Fitting a minibinder to an NAD(P)H-dependent FAD/FMN reductase

The surface this binder covers is built from two stretches of the target, an NAD(P)H-dependent FAD/FMN reductase from Alphaproteobacteria. One is a helix that runs through a short loop into a strand, offering small and nonpolar residues beside an arginine. The other is a loop leading into a helix with exposed aspartates.

Target sequence: MTLRIAAFAGSLSSPSRTRALVEQAAGRTALRFGGTAVTYDLTDLQPSLGRAATLDDLDPTARGIVGDILSADALIVGSPVYKGSYAGLFKHLFDLIDPATLAGKPVLLTATGGGDKHALVIEHQLRPLFAFFEAAVLPTGVYAGGADFCGGQPAAPALLDRLDRAVTQFAPFVERRHAALSTAA

Starting minibinder, 71 residues long: GKERFAALAPRYNAVEDIILENHNVIVARGGPGSATPEERAIDAELPRLLDVLKRLMREAQEEAEEEERRQ

Predicted structure:
């Protein structure tokens, strides 16, 4: 079975630097490991996400997208930094999700913001959230500030190097998946 | 400098998009064995161009930082 990567950006903007970052990370992962990637953002889940108290309150399209995210072999998430933290609707999505569905799932954390202080969102906000889910969060998180983009796309060489380094950390999980599939056949 | 970086970065992104789109088409068709000769040529050659562009972007960034120090 082909490796499936899902990327999710906690952004409603168009264009979105956060979406561009997670989409590029997912593409690099798919290329490196021979998989497929799909990218979603908050616009794919609205308007029903904003009014939902449970997953059953999502419209069928949004519910299907959440299902794609939860069933992916690898997850890449990103949020813009708002008020020193991740976006509110980003958190709200994860408030609706049963924690058991993400246990052990390899997750790359990303964030975008305006300055160096915003990079701490990954370690102080995102990592503890996914630790609650018991996700297998990759050691390298990827933060990009405004200066790291050109024409709305990740461009700074140091950012590109860090992105490649983070993506390689999916390798043990891909290897374990391959071994498990070979054994089950 | 800054101007050269701004000229190079869109080319880097365009080449990467071609490589990724090429990969997505091949996978959707059924995987590596389904690749056409043109698709194989893209996979063989464009990553080298991407490396060259990244090196040039790094050089342009270093020049921009030096120019900033002189001002």

At the outset, the binder's first helix spans both stretches, with Phe5 against the target's Ala155 and Pro157, and Ile19, Leu20 and His23 around the target's Leu31. Its second helix brings Lys54 and Arg58 to the target's Asp161. All structures here are computed, and each change in binding reflects how a structure prediction model rates the variant's interface, not a measurement. Each step mutates the current lead, the best design so far, and is compared with it.

1. What happens with L20G, in the binder's first helix? The variant is predicted to bind far more weakly. Leu20 rests against the target's Gly27 and Leu31, and with glycine in its place the binder cannot be positioned reliably. A glycine in a target helix leaves room for a partner's side chain, and leucine probably fills that room.

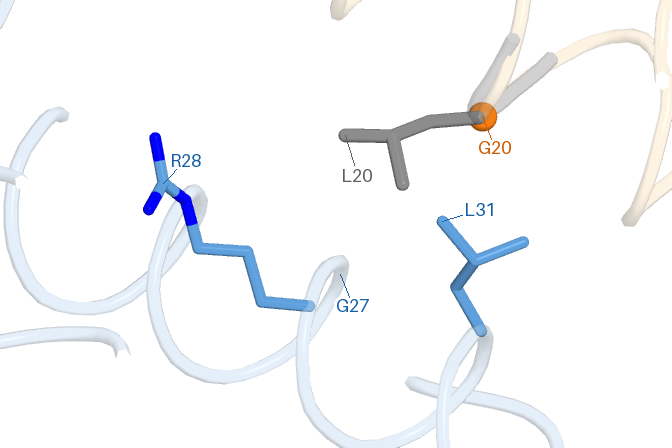
L20G is laid onto the earlier design's pose, with the old side chain gray, the new residue orange, and the target's Gly27, Arg28 and Leu31 blue. Dashes in these pictures mark polar contacts in a single prediction; only those that persist from model to model count as bonds in the text.

2. How does L20N fare at the same position? It comes out far behind the starting design in the prediction, again with no dependable pose. Asparagine is close to leucine in size but ends in a polar amide, which suggests that the patch at the target's Gly27 and Leu31 needs nonpolar surface as well as bulk.

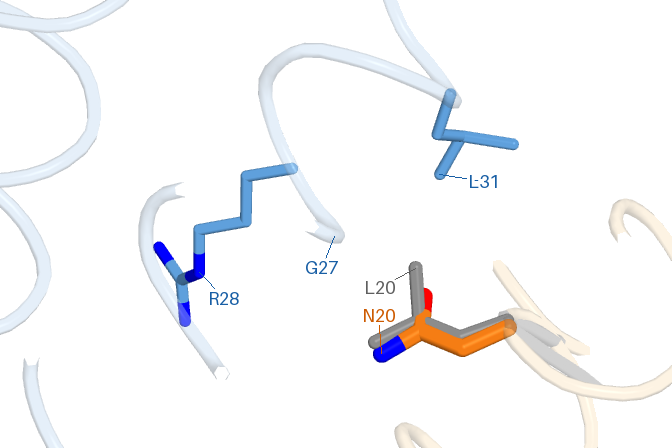
L20N is overlaid on the earlier pose beside the target's Gly27, Arg28 and Leu31.

3. What does N13F do, earlier in that helix? It is predicted to boost binding, and the variant becomes the current lead. Asn13 touches the target's Gln153, whereas Phe13 keeps that contact and also reaches Ala155. The broad ring may cover this loop well enough to outweigh the loss of a hydrogen bond between the binder's Glu16 and the target's Gln24.

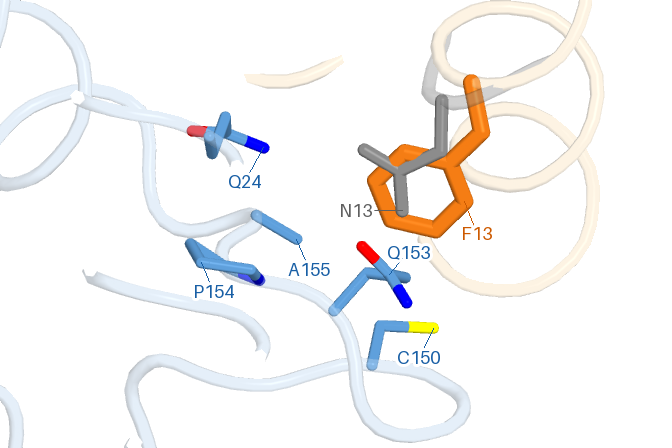
N13F appears with the target's Gln24, Cys150, Gln153, Pro154 and Ala155.

4. What follows from K54E, a charge reversal in the second helix? The design is far inferior by the score. In the current lead, Lys54 lies against the target's Leu160 and forms salt bridges with Asp161 and Asp164. The variant has no trustworthy pose, plausibly because glutamate turns attraction to those aspartates into repulsion.

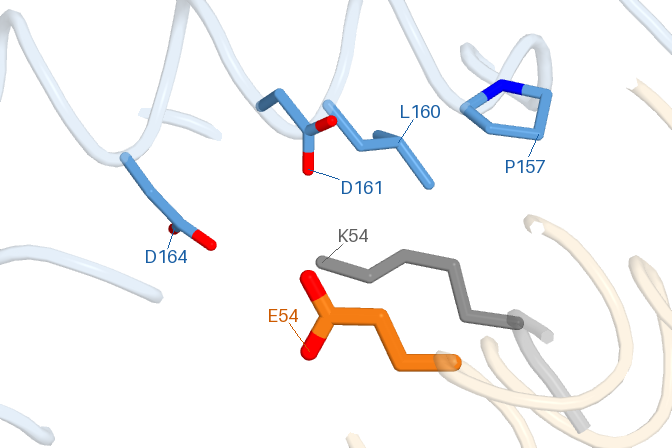
K54E is shown with the target's Pro157, Leu160, Asp161 and Asp164.

5. Does Q61D, farther along the second helix, make a difference? Predicted binding is about the same, so the mutation is not kept. Gln61 only grazes the target's Ala156 and Pro157. Aspartate settles more closely against Pro157, but a charged group probably gains little from a nonpolar ring.

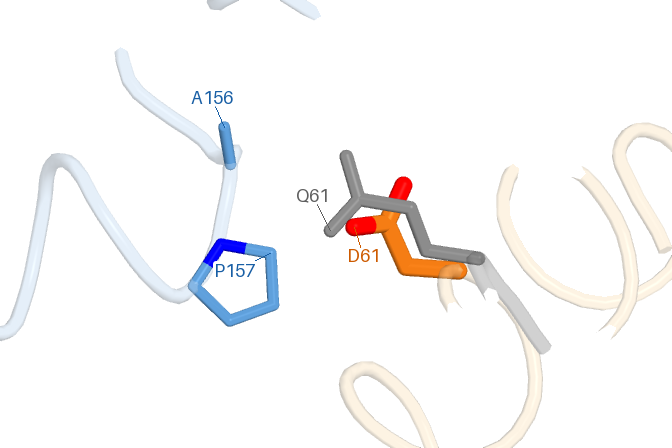
Q61D sits beside the target's Ala156 and Pro157.

6. How does the design respond to A6L, near the start of the first helix? The mutation is predicted to diminish binding sharply. Ala6 just brushes the target's Cys150, and the leucine variant finds no convincing placement. The larger side chain may crowd the target's loop, though so faint an original contact does not establish the cause.

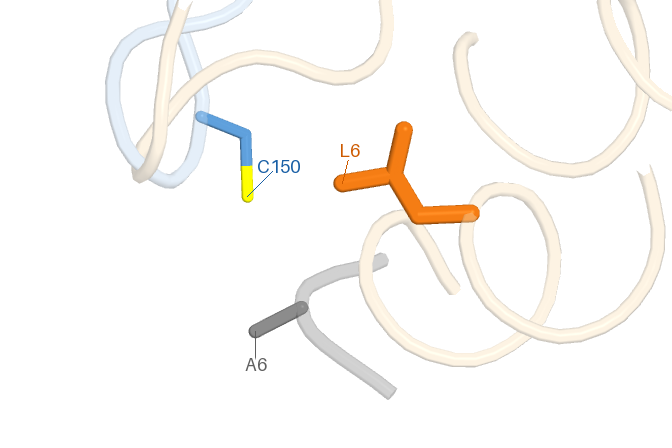
A6L is laid onto the earlier pose next to the target's Cys150.

7. What comes of I19L, an exchange of isomers in the first helix? This variant comes out ahead in the prediction, and the current lead now carries N13F+I19L. Both side chains lean on the target's Leu31, so the contacts do not explain the gain. Leucine may fit more comfortably, and it generally suits helices better than the beta-branched isoleucine.

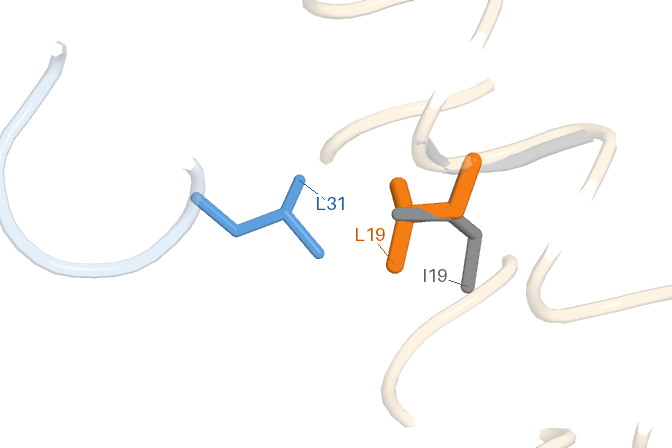
I19L is drawn with the target's Leu31.

8. What is the effect of E16Y, in the middle of the first helix? Binding is predicted to be much weaker, and the current lead stands. Glu16 forms a salt bridge with the target's Arg28, which neutral tyrosine cannot reproduce. That loss may matter in this sequence, but the variant's pose is too uncertain to show what the ring does.

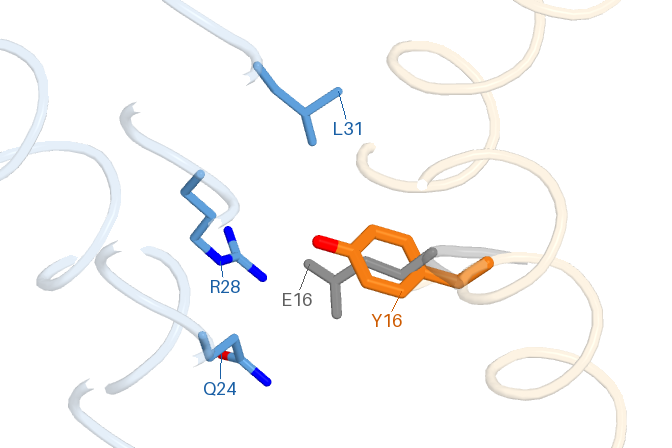
E16Y is overlaid on the earlier pose among the target's Gln24, Arg28 and Leu31.

9. Where does K54S+R58Y, both in the second helix, leave the design? It falls far behind in the prediction. Lys54 pairs with the target's Asp161 and Asp164, while Arg58 pairs with Asp161 and rests on Pro157. Both replacements are uncharged, and no reliable pose emerges. Lost charge pairing is a likely cause, consistent with step 4, although the share of each mutation is unknown.

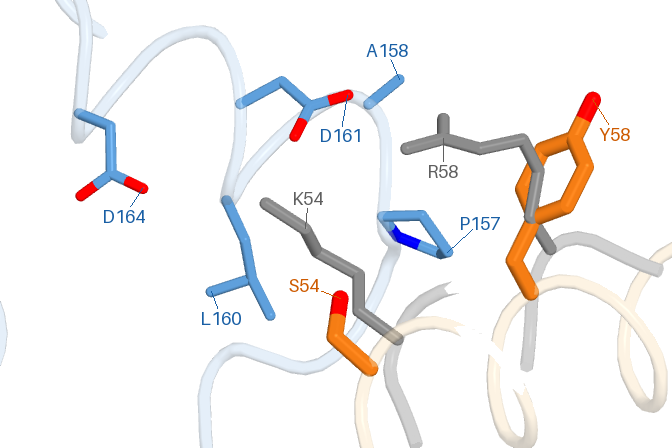
K54S+R58Y is shown with the target's Pro157, Ala158, Leu160, Asp161 and Asp164.

10. What about F5L+F13L, which puts leucines in place of the first helix's phenylalanines? The pair is inferior by the score and is dropped. Leu5 still meets the target's Pro157 and Leu13 its Gln153, but neither reaches Ala155 as the rings do. Elsewhere, the binder's Pro10 gains contact with the target's Cys150, and its Arg58 stops resting on Pro157. Thinner coverage of Ala155 could explain the decline, which cannot be assigned to either mutation alone.

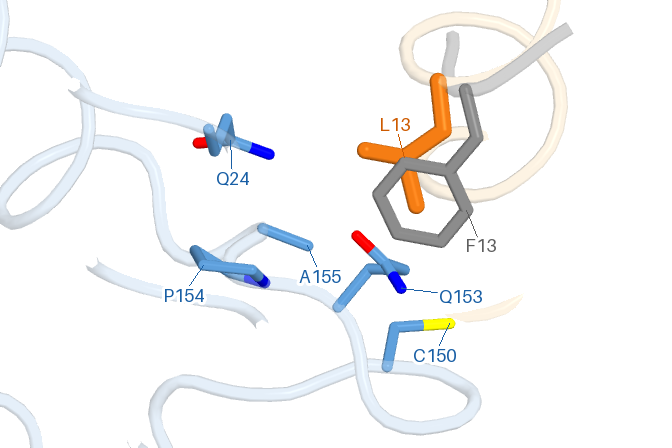
F13L appears with the target's Gln24, Cys150, Gln153, Pro154 and Ala155.

11. How does H23R turn out, late in the first helix? It is predicted to diminish binding greatly. His23 hydrogen-bonds to the backbone of the target's Ala30 and Gly35 while nestling against Ala30, Leu31 and Gly34. With arginine, the binder's placement becomes uncertain. Arginine can donate hydrogen bonds too, but its long, flexible chain probably cannot match the compact ring's geometry.

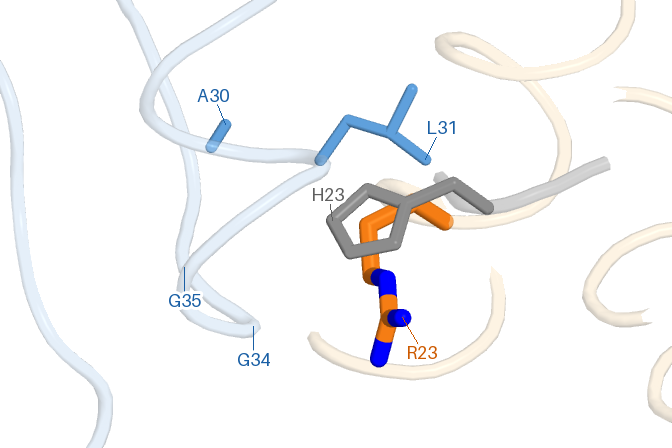
H23R is drawn with the target's Ala30, Leu31, Gly34 and Gly35.

12. And what does H23E do there? This variant is also far inferior by the score, and it has no settled pose. Charged glutamate cannot donate hydrogen bonds to the backbone carbonyls typically exposed at a helix end. Since both charges fare badly, histidine's shape and bonding pattern seem to be what counts.

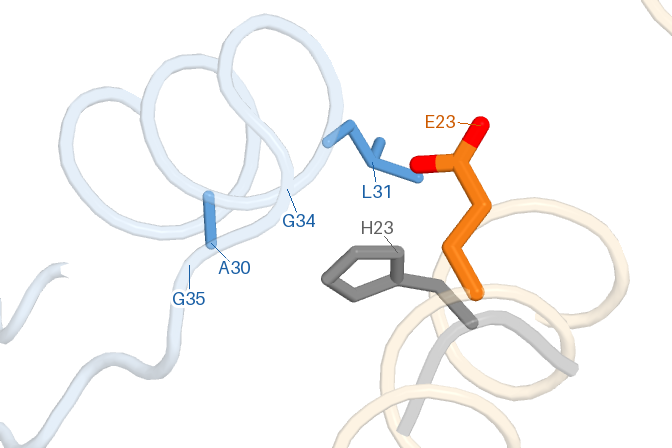
H23E is laid onto the earlier pose beside the target's Ala30, Leu31, Gly34 and Gly35.

13. What results from E16Y+P47R, with a mutation in each helix? The design is predicted to bind much more tightly and becomes the current lead. In place of the glutamate's salt bridge, Tyr16 lies along the target's Gln24, Gly27 and Leu31 and hydrogen-bonds to the backbone of Arg28. Pro47 has no consistent target contact, whereas Arg47 hydrogen-bonds to the backbone of Leu31. The binder's loop residue Pro32 also comes to rest on the target's Gly34. E16Y alone does poorly on the same lead in step 8, so P47R makes the difference when tyrosine is present. Its new bond, or the removal of a proline from the helix, may steady a pose that suits the ring. P47R is not tested by itself.

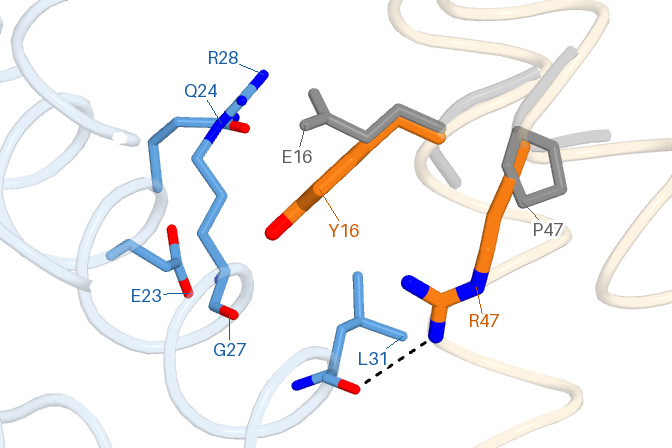
E16Y+P47R is shown with the target's Glu23, Gln24, Gly27, Arg28 and Leu31.

14. How does L20F, in the first helix, compare? It comes out about level in the prediction, and leucine stays. Phe20 covers the same target residues, Gly27 and Leu31, supporting the idea that this site needs nonpolar bulk. The binder's Val27 loses touch with the target's Thr36, and its Lys54 loses the salt bridge to Asp164, with no clear net cost.

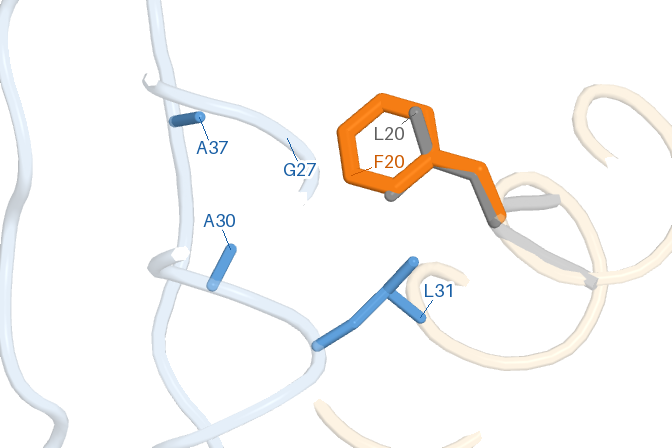
L20F sits among the target's Gly27, Ala30, Leu31 and Ala37.

15. What does Q61M bring to the second helix? Predicted binding is essentially unchanged, and the current lead is retained. Gln61 skims the target's Ala156 and Pro157, and methionine makes only glancing contact with Pro157. Together with step 5, this suggests a tolerant position on the rim.

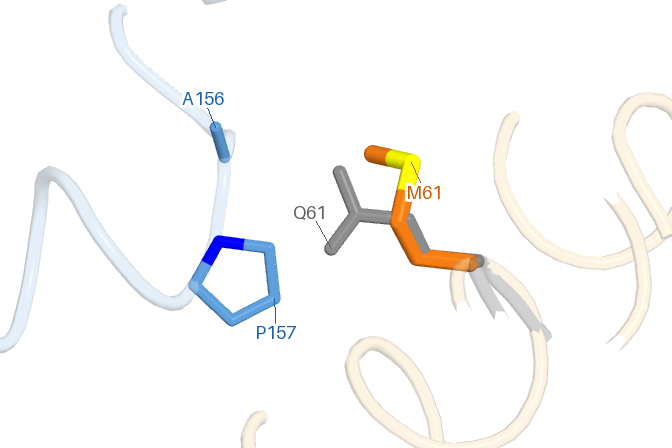
Q61M appears beside the target's Ala156 and Pro157.

The best design overall is that of step 13, carrying N13F+E16Y+I19L+P47R. It is predicted to bind far more tightly than the start, and its interface is modelled with confidence.

Final sequence: GKERFAALAPRYFAVYDILLENHNVIVARGGPGSATPEERAIDAELRRLLDVLKRLMREAQEEAEEEERRQ

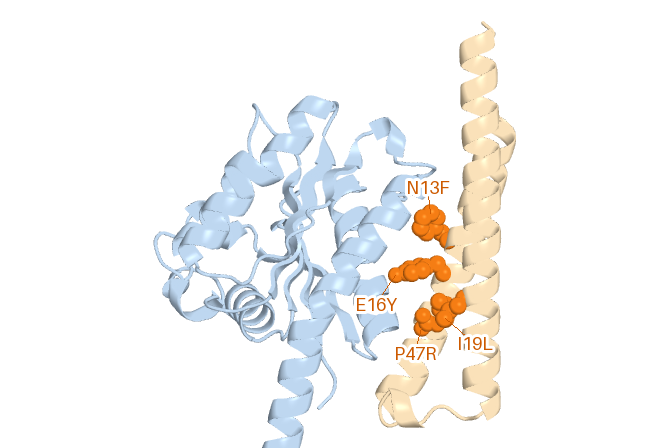
The whole final complex shows the target in pale blue and the binder in pale orange, with side chains that differ from the start as orange spheres.

Against this target, the predictions favor nonpolar cover around its Gly27 and Leu31, with leucine at binder position 19 and leucine or phenylalanine at 20. They favor histidine at 23 to bond with the target's backbone, and phenylalanines at 5 and 13 over the loop holding the target's Ala155. Positive side chains at 54 and 58 complement the target's Asp161 and Asp164. Tyrosine at 16 is favored in company with arginine at 47, while position 61 accepts every residue tried. The predictions argue against glycine or asparagine at 20, arginine or glutamate at 23, leucine at 6, leucines at both 5 and 13, tyrosine at 16 on its own, and stripping away or reversing the positive charge that faces the target's aspartates.